# Shaping a nanobody against 5-methylcytosine-specific restriction enzyme B

We started from a 125-residue nanobody, seated mainly by its CDR3 against a loop of 5-methylcytosine-specific restriction enzyme B from Bacillota, possibly a single domain of that protein.

Target: MTLTKEFDVWLVSSRNKRYGNTLSASSAYKYSRAINTISEDMIKIGLLERSLYTINSLHDLERGIERIKENEFFISKNSTGHNMYSVALEHYLNFLRDRGYN

Starting nanobody: DVQLVESGGGLVQPGGSLRLSCAASGRTVSSSTMGWFRQAPGKAREFVVAILLSGGTVDAVSLEGRFTISRDNAKNTVYLQINSLRPEDTAVYYCASKDPGALFVKLGAPDFAYWGQGTLVTVSS

Structure prediction before any mutation:
């Protein structure tokens, strides 16, 4: 849960490099919650053993994003959600990069 | 010092059933994915069945659902139920555990960190 809080704070900060601007608190919350939703979905279908928030390797996340994006359930949900879930994954990847994960 | 100790192997007749046990120490069986593998004489070690951290199970499709894994957290033990035994099921059966830090469901032998010594199952012809 500590990493979830750190991600929330990072998303609203000027350190979010993708957009140049800080996100609103409600938008940041949507993205940090989306990581939980993705994790729960991927555990249910048997792709992940545990939440993406338990990750400690950027390399593992990058591999995981590739596999998640190829999954038909994710593709359908992401499309219905107007890419909110893929954007959340990109933000999470940038967050871990900024914090020096490797 | 994680230890996995299999038991319950032996000589059985075709069509019979057998339950293997894997007693764990140094780690709770619910903290990581647990699996069963087997190695027949002259063959490579092959995946049989696993119980995931989520509680879901995955079995080798070629085994036609004859192999069922279960977990008893109170006894810190994992079981393999083998039904409708065939002579080709003759093998040493191994219990294995993944590292608790594993993120992805990967069920090859190299993905498992801890192994028992194995228990021999012989199905008479």
């Amino acid at each position: 849960m500590t990493l979830t809080k750190e991600f929330d704070v990072w998303l609203v900060s000027s350190r979010n490099k993708r957009y140049g601007n800080t996100l609103s608190a409600s938008s940041a919350y949507k993205y940090s919650r989306a990581i939980n939703t993705i994790s729960e979905d991927m555990i249910k279908i048997g792709l992940l053993e545990r939440s993406l928030y338990t990750i400690n390797s950027l390399h593992d996340l990058e591999r995981g994003i590739e596999r998640i994006k190829e999954n038909e359930f994710f593709i359908s949900k992401n499309s219905t959600g107007h890419n909110m879930y893929s954007v959340a994954l990109e933000h999470y990847l940038n967050f871990l990069r900024d914090r020096g994960y490797n | 010092d994680v230890q996995l100790v299999e038991s319950g192997g032996g000589l059985v007749q075709p069509g019979g059933s057998l339950r293997l046990s894997c007693a764990a120490s140094g780690r709770t069986v619910s903290s990581s994915t647990m699996g069963w593998f087997r190695q027949a004489p002259g063959k490579a070690r092959e995946f049989v069945v696993a119980i995931l951290l989520s509680g879901g199970t995955v079995d080798a499709v070629s085994l036609e659902g004859r192999f069922t894994i279960s977990r008893d957290n109170a006894k810190n033990t994992v079981y393999l139920q083998i039904n409708s035994l065939r002579p080709e099921d003759t093998a040493v059966y191994y219990c294995a555990s993944k590292d608790p830090g594993a993120l992805f469901v990967k069920l090859g032998a190299p993905d498992f960190a801890y192994w028992g010594q194995g228990t021999l199952v012989t199905v008479s012809s």

Every structure and binding verdict here was computed, with no experiment behind it. Numbering runs sequentially along each chain, without an antibody scheme.

The nanobody's Leu103 and Val105 formed backbone-to-backbone hydrogen bonds with the target's Glu49 and Leu47, while its Phe104 lay against the target's Leu48 and Gly64. The target's Glu49 also held a hydrogen bond from Thr33 and a salt bridge from Lys98. Its neighbor Arg50 met the binder's Leu53, Pro100, Ala102 and Leu103.

Each design was made from the best so far, which I'll call the reference, and compared with it. All replacements were in the nanobody.

## 1. Pro100→Leu and Phe104→His

With Pro100→Leu and Phe104→His, predicted affinity fell sharply, and the design could not be placed reliably on the target. Pro100 had made a backbone hydrogen bond to the target's Arg50. Losing proline may have loosened CDR3, or polar histidine may have suited the target's Leu48 poorly.

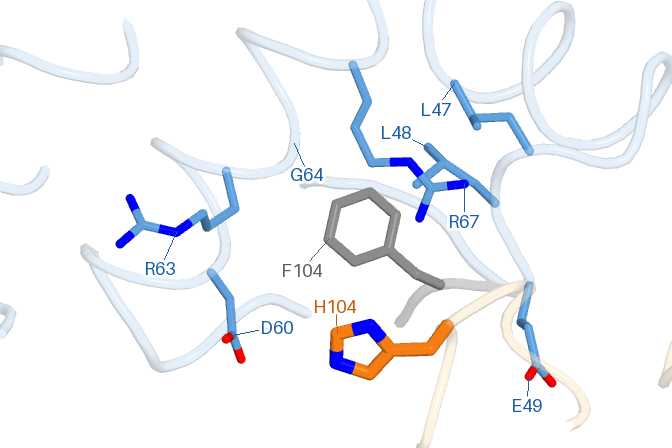
Phe104→His laid onto the earlier pose near the target's Leu48 and Gly64, with the old side chain gray, the new one orange and target residues blue. The close-ups each come from a single predicted structure, whose polar contacts are dashed; the text counts only contacts that most of the models share.

## 2. Thr33→Tyr

The modeling suggested that Thr33→Tyr loosened binding greatly, leaving no trustworthy pose. This CDR1 threonine had hydrogen-bonded to the target's Glu49. Tyrosine also has a hydroxyl, but at the end of a long ring that probably overshot the partner or crowded the interface.

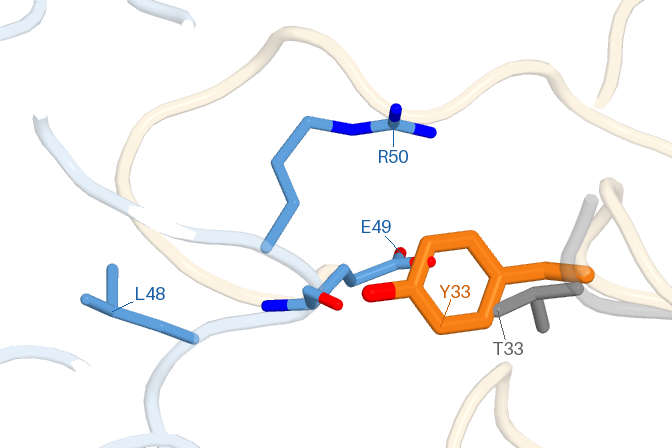
Thr33→Tyr laid onto the earlier pose beside the target's Leu48, Glu49 and Arg50.

## 3. Val105→Tyr

For Val105→Tyr, the computed call was much weaker binding, again without a dependable complex. Valine had nestled along the target's Gly46 through Glu49. I infer that the bulky ring could not fit while the backbone stayed paired with the target's Leu47.

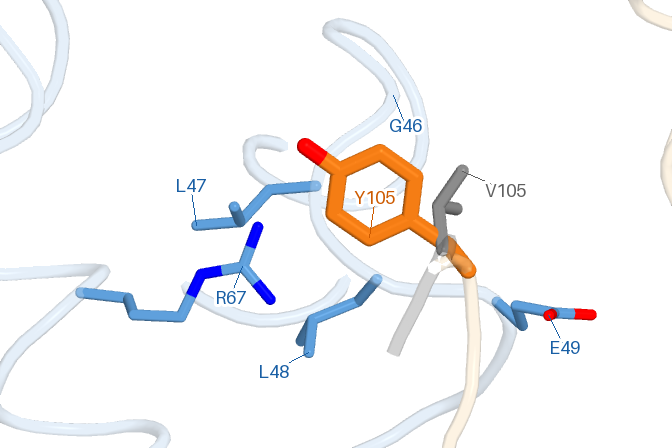
Val105→Tyr laid onto the earlier pose along the target's Gly46 through Glu49.

## 4. Leu103→Thr and Phe104→Tyr

We next looked at Leu103→Thr with Phe104→Tyr, and predicted binding dropped steeply. Leu103 had rested on the target's Leu48, Arg50 and Ile55, with Phe104 alongside. No convincing pose remained, perhaps because both replacements brought hydroxyls to a largely greasy patch.

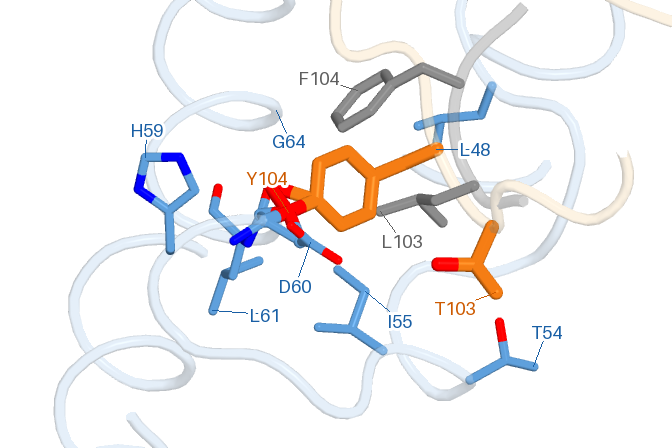
Leu103→Thr and Phe104→Tyr near the target's Leu48, Ile55 and Gly64.

## 5. Ser54→Ala and Leu103→Asp

Given Ser54→Ala and Leu103→Asp, affinity was expected to fall a long way, and the placement became uncertain. Ser54 had only grazed the target's Ile43. Aspartate was the likelier problem, since burying a charge against the target's Leu48 and Ile55 is costly, though it was not tested alone.

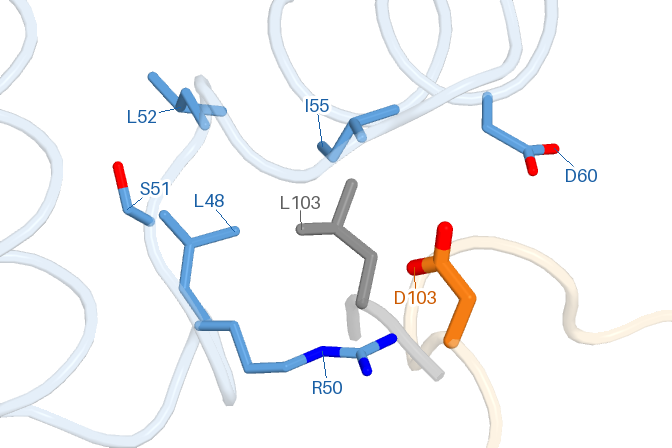
Leu103→Asp near the target's Leu48, Arg50 and Ile55.

## 6. Leu53→Asn and Ala102→Asp

The model indicated that Leu53→Asn with Ala102→Asp weakened binding severely. Leu53 had leaned on the target's Arg50, and Ala102 had made a backbone hydrogen bond to it. Acid beside arginine sounds attractive, but no reliable pose emerged, and we could not separate the two replacements.

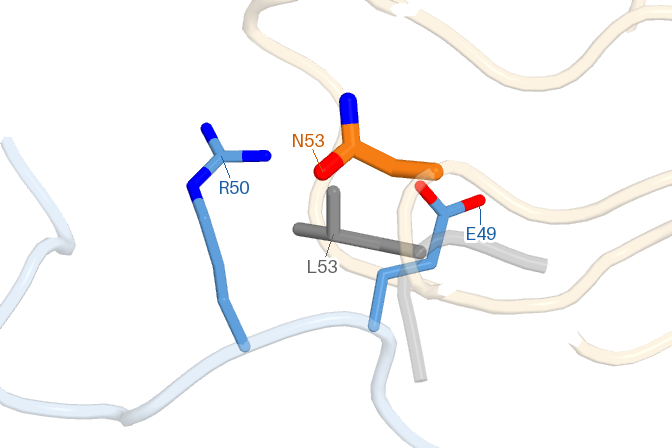
Leu53→Asn beside the target's Glu49 and Arg50.

## 7. Lys98→Asp and Phe104→His

For Lys98→Asp with Phe104→His, the predicted verdict was far weaker binding, with no settled placement. Aspartate removed the positive partner of the target's Glu49 and plausibly repelled it. Histidine again displaced the hydrophobic ring, so either could have mattered. The starting design remained the reference.

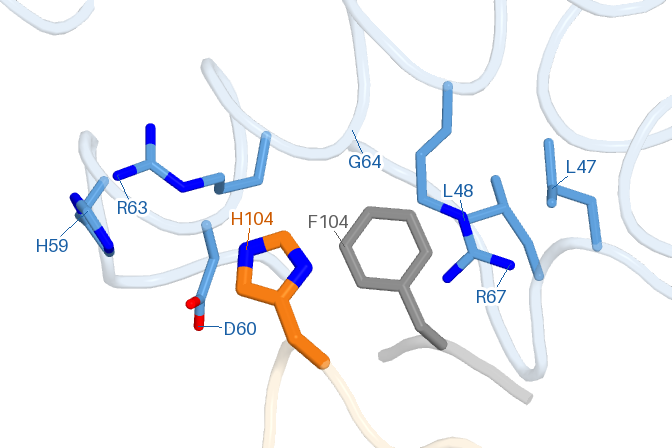
Phe104→His laid onto the earlier pose near the target's Leu48, Asp60 and Gly64.

## 8. Leu103→Val

Then came Leu103→Val, which was predicted to enhance binding. Valine kept the backbone bond to the target's Glu49 and its contacts with Arg50 and Ile55, trading Leu48 for Leu52. The binder's Phe104 now reached the target's Leu52 and Ile55 too, and the binder's Leu53 shifted from Arg50 to Glu49.

The shorter, still hydrophobic side chain apparently let the neighboring ring settle in. This design became the reference.

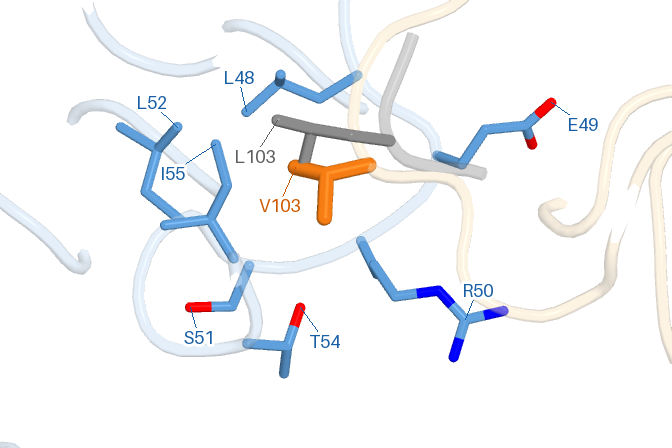
Leu103→Val among the target's Leu48, Glu49, Arg50, Leu52 and Ile55.

## 9. Gly101→Ile and Phe104→Trp

With Gly101→Ile and Phe104→Trp, predicted affinity stayed about level. Tryptophan covered the same target residues as phenylalanine: Leu48, Leu52, Ile55, Gly64 and Ile68. Isoleucine only brushed the target's Arg50 and Asn56, while Val103 lost its packing against Arg50 and Leu52. The site seemed to tolerate a larger ring, but neither replacement was kept.

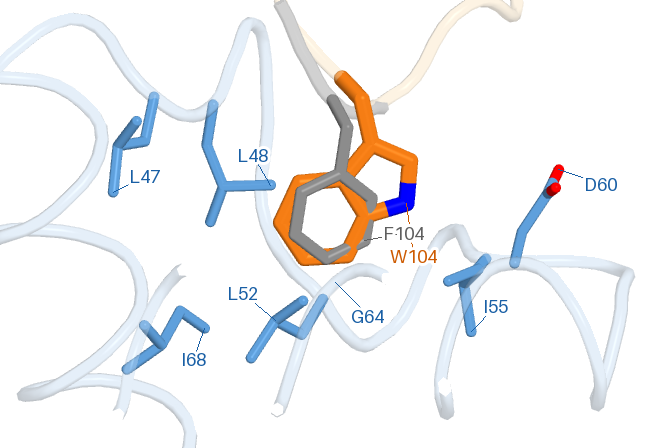
Phe104→Trp among the target's Leu48, Leu52, Ile55, Gly64 and Ile68.

## 10. Leu52→Gly and Val103→Asn

The modeling suggested that Leu52→Gly with Val103→Asn loosened binding drastically, yielding no credible complex. The binder's Leu52 had only skimmed the target's Gly46 and Glu49, though it may have supported CDR2. Asparagine put a polar group where valine had met the target's Leu52 and Ile55, echoing the threonine and aspartate designs.

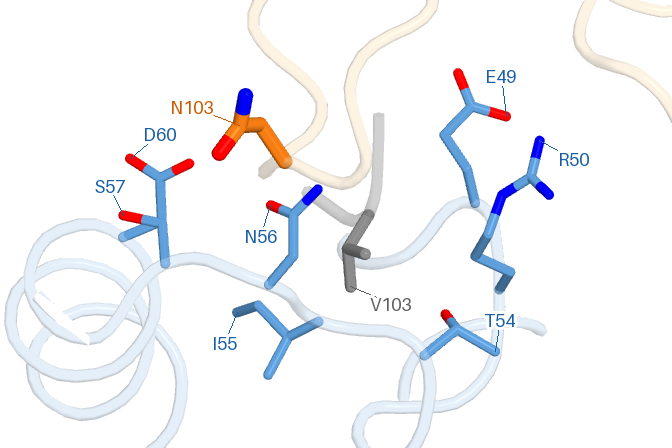
Val103→Asn laid onto the earlier pose near the target's Glu49, Arg50 and Ile55.

## 11. Val103→Leu and Lys106→Ser

For Val103→Leu with Lys106→Ser, the computed call was weaker binding. Leucine matched valine's contacts, but Phe104 lost the target's Leu52 and Ile55, and the binder's Leu53 swung back to Arg50. Serine also gave up lysine's light touch on the target's Asp60 and Arg67. Reversing the earlier gain probably contributed.

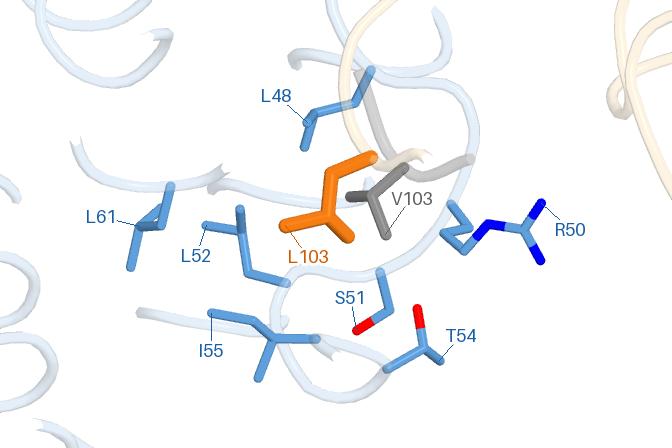
Val103→Leu near the target's Arg50, Leu52 and Ile55.

## 12. Phe104→Trp and Val105→Trp

We looked at Phe104→Trp with Val105→Trp, and predicted binding fell heavily, with no reliable pose. Tryptophan at 104 had been tolerated in design 9, so suspicion fell on 105. As with tyrosine, a big ring there probably could not lie along the target's Gly46 through Glu49 as valine had.

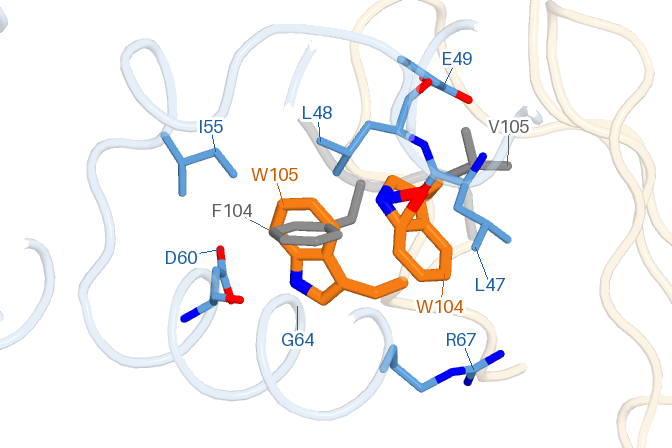
Phe104→Trp and Val105→Trp near the target's Leu47, Leu48, Glu49 and Gly64.

## 13. Val29→Ile and Val103→Leu

Given Val29→Ile and Val103→Leu, affinity was expected to drop sharply. Neither residue at 29, in CDR1, held a lasting target contact. Leucine returned to the target's Leu48, and Phe104 again lost Leu52 and Ile55. Val105 also lost a backbone hydrogen bond that it made to the target's Arg67 in the reference. These changes fit a loss but did not clearly explain its size.

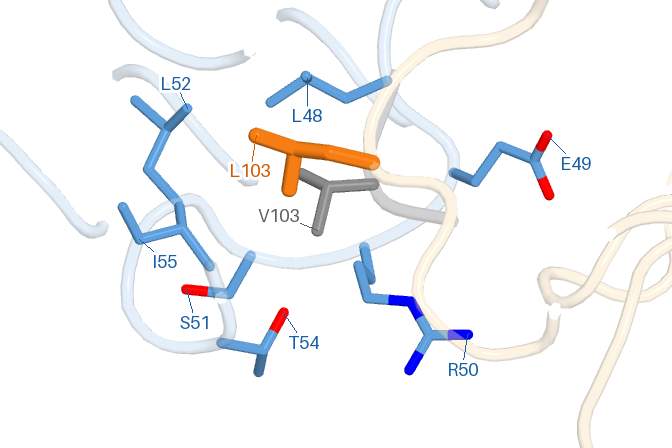
Val103→Leu among the target's Leu48, Glu49, Leu52 and Ile55.

## 14. Ser32→Ala and Lys98→Arg

The modeled complex suggested that Ser32→Ala with Lys98→Arg tightened binding. In the reference, Lys98 no longer held the target steadily, whereas arginine just reached the target's Glu49. Position 32 had no stable contact either way. Charge attraction may have helped, but so faint a touch explained little. Both replacements entered the reference.

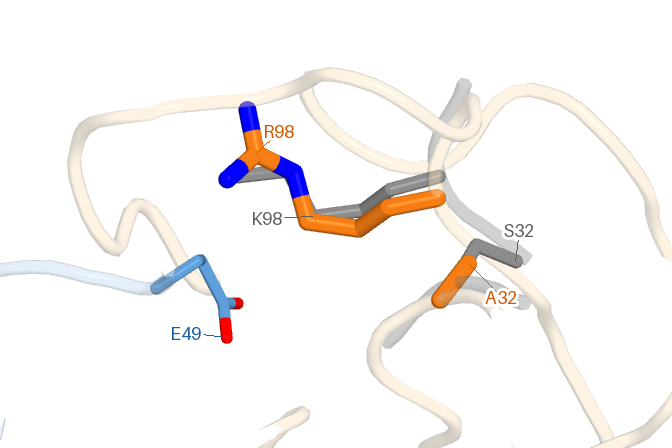
Lys98→Arg and Ser32→Ala with the target's Glu49.

## 15. Val58→Lys and Gly101→Lys

For Val58→Lys with Gly101→Lys, the predicted verdict was stronger binding. Valine at 58, in CDR2, had made no steady contact, but the longer lysine lay against the target's Gly46. Lys101, like glycine, merely grazed the target's Arg50. The added reach at 58 was a plausible but unisolated cause, and both lysines were carried forward.

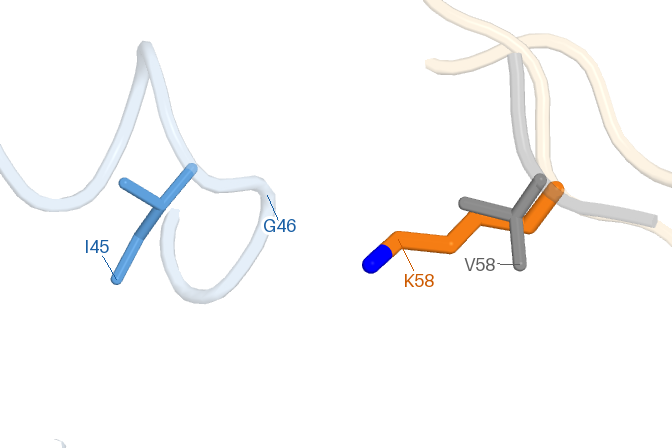
Val58→Lys beside the target's Ile45 and Gly46.

## 16. Leu52→Tyr and Val105→Met

Next we tried Leu52→Tyr with Val105→Met, which was predicted to reduce binding greatly. Methionine kept the backbone bonds to the target's Leu47 and Arg67 but lost contact with Gly46 and Leu48. Tyr52 found no steady partner.

Although Arg98 settled against the target's Glu49, the binder's Leu53 lost a backbone hydrogen bond to that residue, and Lys58 left Gly46. Either replacement might have disturbed the close fit along this loop.

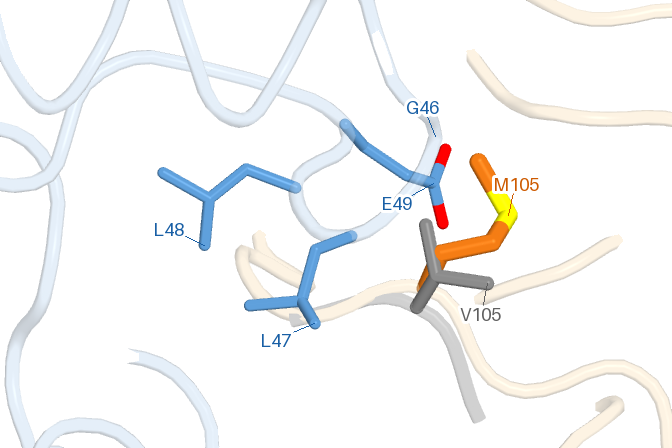
Val105→Met along the target's Gly46 through Glu49.

## 17. Ser31→Tyr and Phe104→Met

With Ser31→Tyr and Phe104→Met, predicted affinity decreased. Tyrosine, like serine, only brushed the target's Arg50. Methionine retained the target's Leu48 and Gly64 but lost Leu52, Ile55 and Ile68, while Val103 picked up Thr54. A slim chain probably covered this patch less well than a broad ring.

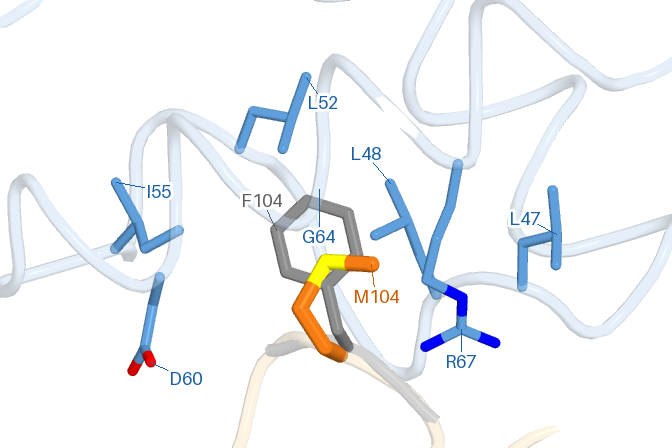
Phe104→Met near the target's Leu48, Leu52, Ile55 and Gly64.

## What this target wants

Design 15 was the best overall, with a confidently modeled interface and far stronger predicted binding than the start. It carried Ser32→Ala, Val58→Lys, Lys98→Arg, Gly101→Lys and Leu103→Val.

Final nanobody: DVQLVESGGGLVQPGGSLRLSCAASGRTVSSATMGWFRQAPGKAREFVVAILLSGGTKDAVSLEGRFTISRDNAKNTVYLQINSLRPEDTAVYYCASRDPKAVFVKLGAPDFAYWGQGTLVTVSS

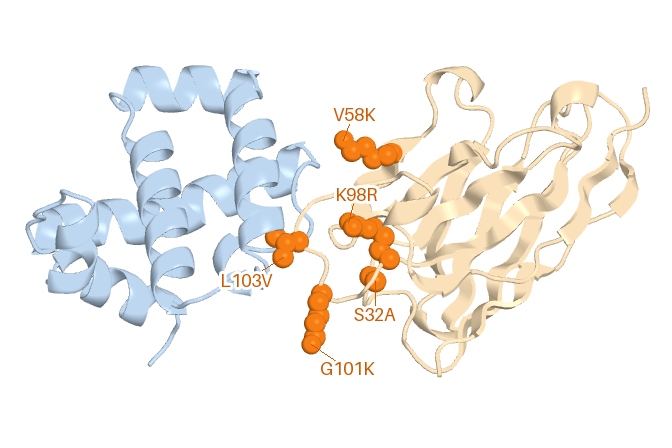
The whole final complex, with the target pale blue, the binder pale orange and side chains that differ from the start as orange spheres.

The predictions favored an interface carried by binder positions 103 to 105, with backbone bonds to the target's Glu49 and Leu47. They preferred small, hydrophobic valine at 103, even over leucine. At 104 they favored a hydrophobic ring, phenylalanine or possibly tryptophan, spanning the target's Leu48, Leu52, Ile55, Gly64 and Ile68. At 105 they favored compact valine.

Around that core, the best model kept short Thr33 and Leu53 on the target's Glu49, and backbone bonds from Pro100 and Ala102 to Arg50. Lys58 reached the target's Gly46, and Lys106 formed a salt bridge with Asp60. Positive residues at 58, 98 and 101 accompanied predicted gains, though none was tested alone.

The clearest things to avoid, by these predictions, were tyrosine at 33 and bulk at 105. Paired replacements also argued, less firmly, against polar side chains at 103 or 104, acids at 98 or 102, and replacing the binder's Leu52.